The target was bacterial thioredoxin 1, a small protein that reduces disulfide bonds in other proteins.

Target sequence: MEEWKPDQLKQSLDNGDKVFLKLWKRGCGICKLSNSATDRMEKNNTHGLTFAKINVDDHPEMLDLAGTGSLPLFFVFADKEKKGMYTGFKGLEKLQEFVDESLS

Its binding site ran from a loop at R26 to C28 along a helix spanning G29 to R40, and included the neighbouring stretch F89 to L92. The binder was a helical minibinder of 86 residues.

Starting sequence: SEEMFSGYSEETRRMFRRLMRILRRKLKARIKEEGIKSRSEAIEAFGDIVEEELDEESGADRDKAEEIFLENFAAFMEMVAEVWNS

Backbone model:
């Protein structure tokens, strides 16, 4: 999945894209454990989402989207709105369920 | 149990057991060598170990190891907890 800056997220939402966003940081073990899962979700892409990640070390303002600093954080955006937020990683199936529910 | 692995071939079950054994051994060694003092640091080290182990494989072998890891994520995280608490 592509690494973005915050301006790229704004542009994608303005274009009407549905976005799956991962927030991560360097030295985050759980973030690393999620990589294979999010790559597979992007390949299978059941909802036509644009997949992106933003590094919060470089862009700490991105944490304003969440009420927590625990990483990774996952968001689904549609219709220029945040549809859901998911904290941490508990396996591929749980993360896919979050996406499905956010867009249902 | 055998019900948990009912869809796995014998070869795949051997790969799962080998992967679990390798990851457990490397985690134990990493905790000791680096003087890891918290569960959070142990989970971080485990993330590095998994990435390293997957990067040592290529093609179909990497795809199979990754599939085993994803399908059994809870079991691997339970192993991490066991190692940390031992």
């Amino acid at each position: 999945m592509e690494e973005w800056k915050p301006d790229q997220l704004k542009q994608s939402l303005d274009n009407g894209d549905k976005v799956f966003l991962k927030l991560w940081k360097r030295g985050c073990g759980i973030c690393k454990l999620s990589n294979s899962a999010t790559d597979r979700m992007e390949k299978n892409n059941t909802h036509g989402l644009t997949f992106a990640k933003i590094n919060v070390d470089d862009h700490p303002e991105m944490l304003d989207l969440a009420g927590t600093g625990s990483l990774p954080l996952f968001f689904v955006f549609a219709d220029k709105e945040k549809k859901g937020m998911y904290t941490g990683f508990k396996g591929l199936e749980k993360l896919q369920e979050f996406v499905d529910e956010s867009l249902s | 149990s055998e019900e948990m692995f009912s869809g796995y071939s014998e070869e795949t079950r051997r790969m799962f057991r080998r992967l679990m054994r390798i990851l457990r051994r490397k985690l134990k060694a990493r905790i000791k060598e680096e003087g890891i003092k918290s569960r959070s640091e142990a989970i971080e080290a485990f993330g590095d170990i998994v990435e390293e182990e997957l990067d040592e494989e290529s093609g179909a072998d990497r795809d199979k190891a990754e599939e085993i890891f994803l399908e059994n994520f809870a079991a691997f995280m339970e192993m991490v907890a066991e190692v940390w608490n031992s």

All structures and binding outcomes here were computed, and none was measured in an experiment. Each step mutated the working design, meaning the best one so far, and was judged against it.

## Step 1: Position 46

Swapped into the starting design, F to G at position 46 impaired predicted binding. F46, in the binder's second helix, had rested against target L33. Glycine has no side chain to cover that leucine and tends to destabilize helices, either of which might explain why the variant could not be placed reliably on the target. F46 stayed.

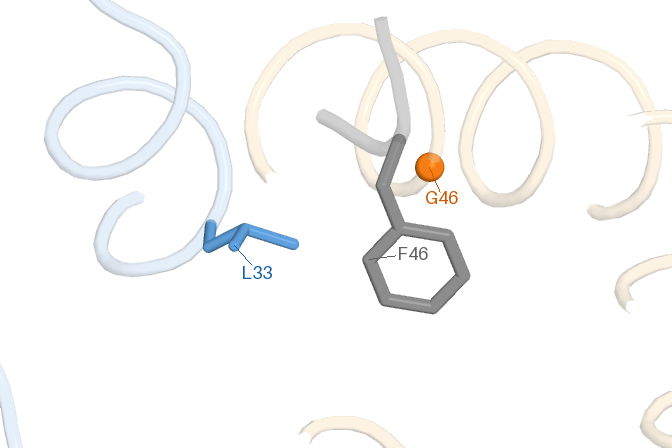
F to G at position 46, overlaid on the earlier pose, with the old side chain gray, the new residue orange and target L33 blue. Only one of the repeated predictions is pictured each time, with dashes for its possible hydrogen bonds; the text follows the consensus of the predictions, so the two can differ.

## Step 2: Positions 48, 66 and 69

The variant with D to N at position 48, E to K at position 66 and F to V at position 69 was expected to bind more weakly than the working design. In the second helix, N48 traded a salt bridge with target K32 for a hydrogen bond to the target's G29 backbone. In the third, K66 only grazed target S36, losing a hydrogen bond, and V69 lost hold of target L33. The binder also shifted, so no single mutation could be blamed, and all were dropped.

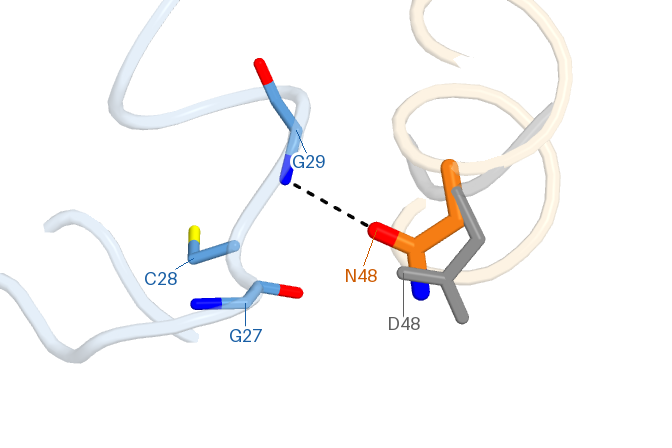
D to N at position 48 near target G27, C28 and G29, with the old binder overlaid on the new pose.

## Step 3: Position 70

With L to V at position 70 in place, the target was predicted to be engaged better than by the working design. This third-helix residue still lay against target S36 and A37, but now met L92 instead of R40. The compact valine may have fitted better beside that hydrophobic leucine. The mutation was carried forward.

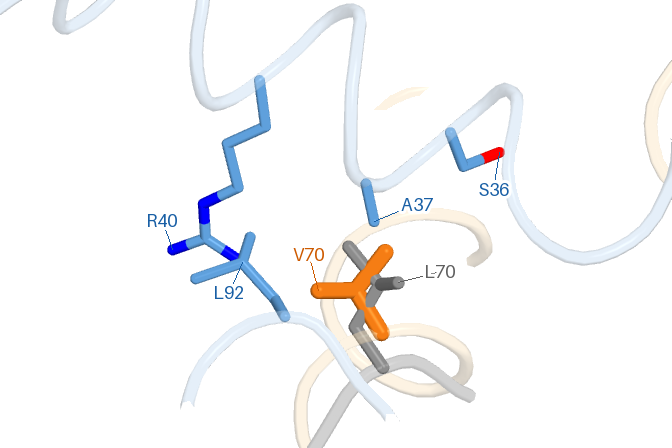
L to V at position 70, with target S36, A37, R40 and L92.

## Step 4: Position 48

Introduced into the working design, D to F at position 48 greatly boosted predicted binding. The salt bridge with target K32 gave way to a ring lying across target G27, C28, G29 and K32. Glycines leave the backbone exposed, which probably suited a flat aromatic face. Binder E44 also gained hydrogen bonds to the backbone of target G29 and I30, although a few packing contacts elsewhere lapsed. F48 was kept.

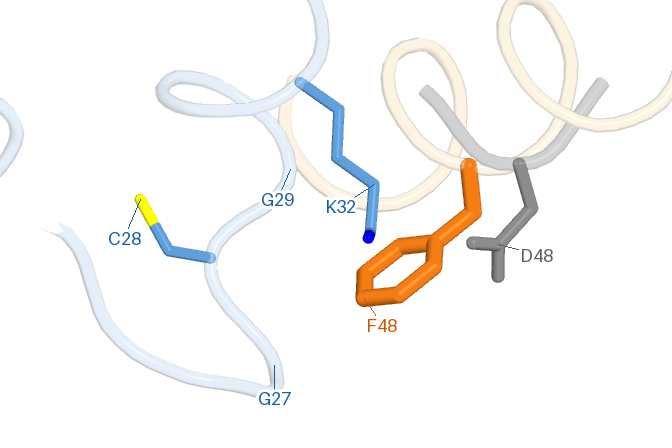
D to F at position 48, with target G27, C28, G29 and K32.

## Step 5: Positions 48, 66 and 70

Combining F to Y at position 48, E to N at position 66 and V to I at position 70 was expected to give far weaker binding. Y48 hydrogen bonded to the backbone of target G27 and C28 but no longer packed against C28. N66 retained only a hydrogen bond to target S36, while I70 reached target R40, which lost its salt bridge with binder E71. The new contacts apparently did not offset the losses, and the variant was discarded.

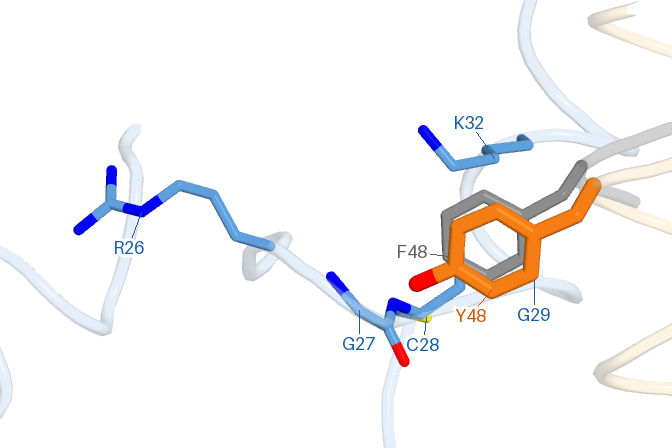
F to Y at position 48, with target R26 to G29 and K32.

## Step 6: Positions 55, 66 and 67

With D to Q at position 55, E to K at position 66 and E to D at position 67, modelled engagement of the target improved. K66 still leaned on target S36, without the hydrogen bond, and removed a negative charge from beside target D39. In the same helix, D67 formed a salt bridge with target R40, which E67 had only brushed. Position 55 made no lasting contact before or after. Better charge matching was a plausible cause, and the mutations were adopted together.

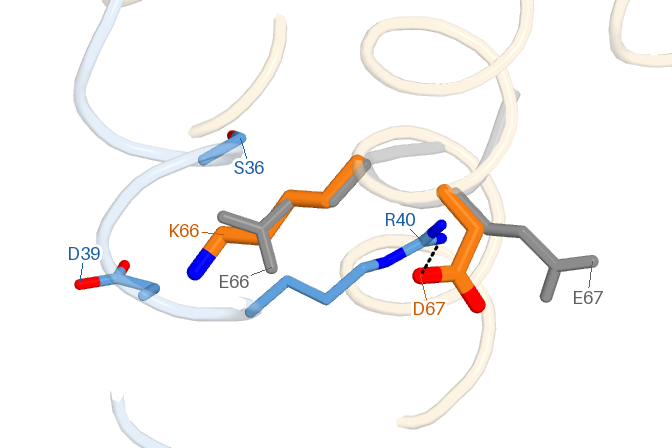
E to K at position 66 and E to D at position 67, with target S36, D39 and R40.

## Step 7: Positions 44, 54 and 71

Swapping in E to Q at position 44, L to I at position 54 and E to D at position 71 left predicted binding about the same. Q44 preserved the backbone hydrogen bonds to target G29 and I30, I54 skimmed target S36 as leucine had, and D71 maintained the salt bridge with target R40. Binder V50 lost contact with target L33 at no evident net cost. The working design stood.

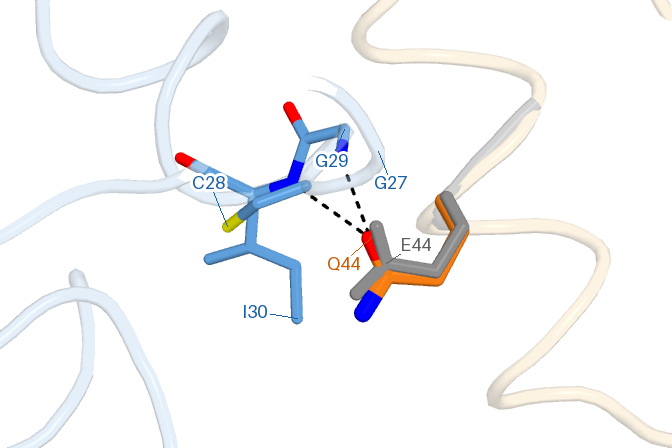
E to Q at position 44, with target G27 to I30.

## Step 8: Position 32

The variant with K to R at position 32 of the binder was expected to bind on par with the working design. Neither side chain at this first-helix position made steady contact with the target. The lysine remained.

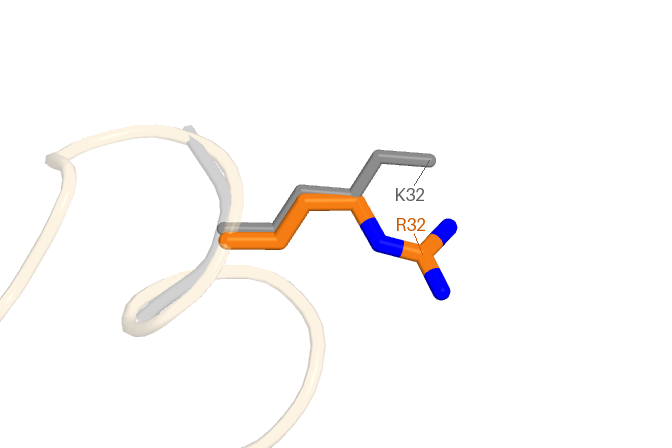
K to R at binder position 32, with no target residue near enough to show.

## Step 9: Position 44

With E to Q at position 44 alone, the target was predicted to be engaged about as well as before. The amide kept the hydrogen bonds to the backbone of target G29 and I30, suggesting that the charge was dispensable. E44 was retained.

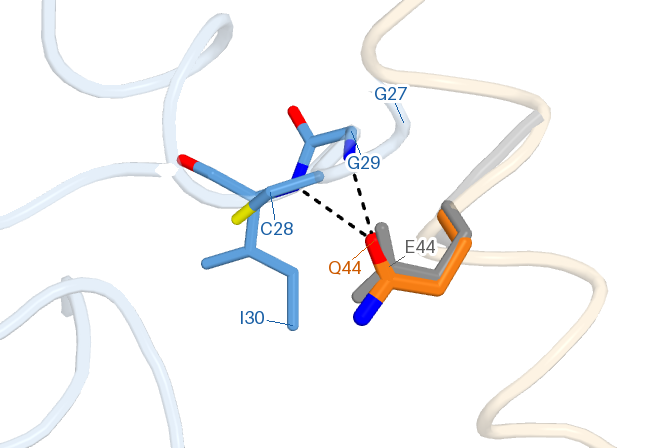
E to Q at position 44 beside target G27, C28, G29 and I30.

## Step 10: Positions 40, 43 and 61

Made together in the binder, S to N at position 40, I to T at position 43 and D to E at position 61 did not appreciably alter predicted binding. In the second helix, T43 sat against target I30 as isoleucine had, and the other positions stayed out of steady contact. None was adopted.

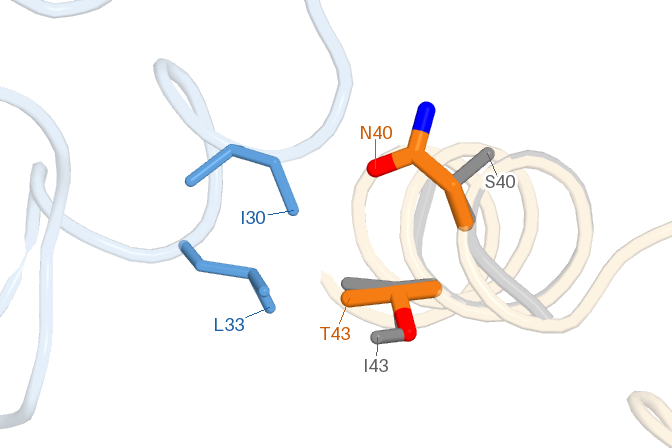
I to T at position 43 and S to N at position 40, with target I30 and L33.

## Step 11: Positions 44, 48 and 66

The variant carrying E to T at position 44, F to Y at position 48 and K to N at position 66 was expected to bind far more weakly. T44, probably too short, lost the backbone hydrogen bonds to target G29 and I30. Y48 hydrogen bonded to target G27 but stopped covering C28 and G29, while N66 gained a hydrogen bond to target S36. A poorer fit around the target's glycines seemed the likeliest cause, and the set was rejected.

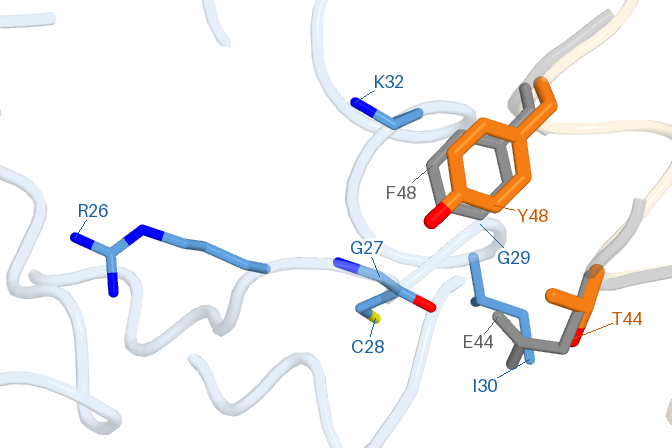
F to Y at position 48 and E to T at position 44, with target R26 to I30 and K32.

## Step 12: Positions 46, 51 and 54

With F to W at position 46, E to Q at position 51 and L to D at position 54, predicted engagement was far worse. In the second helix, F46 had met target L33, E51 had formed a salt bridge with target K32, and L54 had grazed target S36. No reliable pose emerged, so crowding by tryptophan or loss of the charge pair remained guesses. The working design was unchanged.

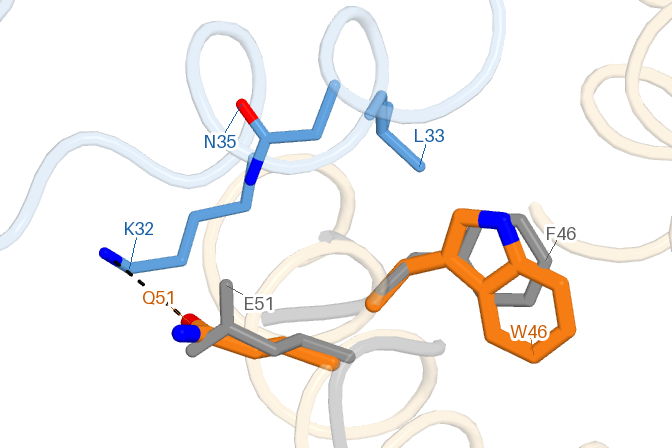
E to Q at position 51 and F to W at position 46, with target K32, L33 and N35.

## Step 13: Positions 16, 48 and 71

Swapping in F to M at position 16, F to N at position 48 and E to D at position 71 impaired predicted binding. N48 offered only a hydrogen bond to target K32, which lost its salt bridge with binder E51. D71 still paired with target R40, and first-helix position 16 remained outside the interface, so losing the ring probably mattered most. These mutations were dropped.

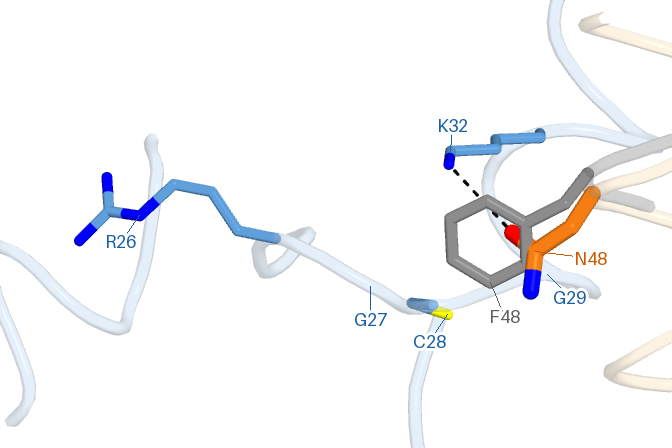
F to N at position 48, with target R26 to G29 and K32.

## Step 14: Position 69

The variant with F to I at position 69 was expected to bind more weakly than the working design. Like valine earlier, isoleucine lost the contact with target L33, suggesting that the ring's reach was needed. F69 stayed.

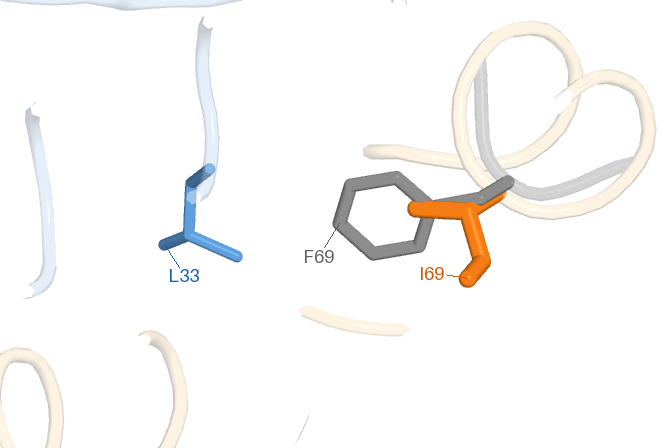
F to I at position 69, with target L33.

## Step 15: Positions 44, 51 and 67

With E to Q at position 44, E to Y at position 51 and D to S at position 67, modelled engagement was far worse. The variant had no dependable pose to inspect. Since Q44 alone had been tolerated, suspicion fell on replacing E51 and D67, the salt bridge partners of target K32 and R40. The set was discarded.

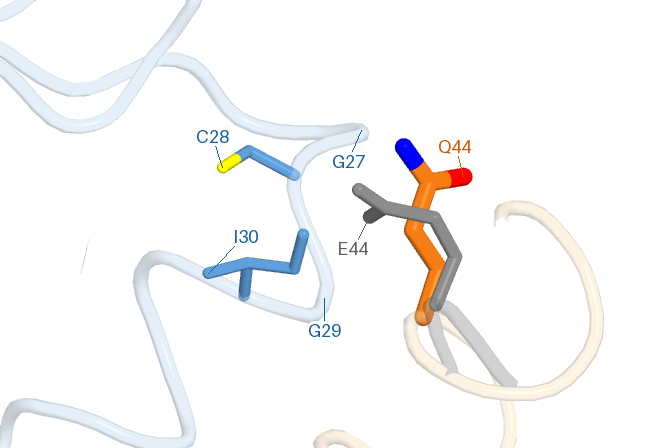
E to Q at position 44, overlaid on the earlier pose, with target G27 to I30.

## Step 16: Position 43

Placed in the working design, I to F at position 43 left predicted binding essentially unaltered. Isoleucine had packed against target I30, whereas the ring only brushed I30 and L33. Binder M77 gained contact with target L33 as binder E44 lost its packing against target G29, perhaps an even trade. I43 was retained.

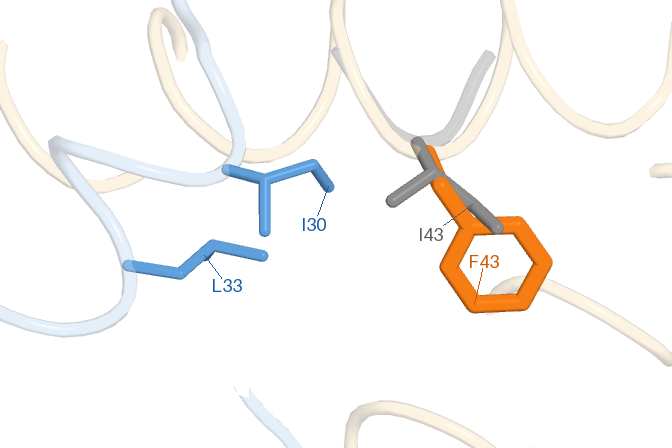
I to F at position 43, with target I30 and L33.

## What the predictions favored

The best design came from step 6 and was predicted to bind far better than the start. It carried L to V at position 70, D to F at position 48, D to Q at position 55, E to K at position 66 and E to D at position 67.

Final sequence: SEEMFSGYSEETRRMFRRLMRILRRKLKARIKEEGIKSRSEAIEAFGFIVEEELQEESGADRDKAKDIFVENFAAFMEMVAEVWNS

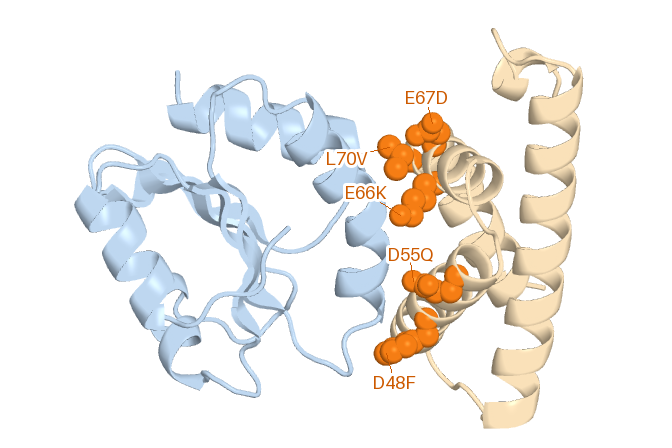
The final complex, with the target pale blue, the binder pale orange and side chains that differ from the start as orange spheres.

The binder's second and third helices carried the interface. The predictions favored phenylalanine at position 48 over target G27 to G29, phenylalanines at 46 and 69 alongside V50 around target L33, and a compact valine at 70 beside target L92. Binder F73 covered target F89 to G91 but was never varied.

Around this core, they favored a long hydrogen-bonding side chain, E or Q, at position 44, an acid at 51 facing target K32, acids at 67 and 71 facing target R40, and lysine at 66 near target D39. Most of that evidence came from combined mutations. Position 43 was permissive.

The changes they disfavored were removing the ring at 46 or 69 and, judging only from combinations, putting a polar group at 48, shortening 44, placing asparagine at 66 or giving up the acids at 51 and 67.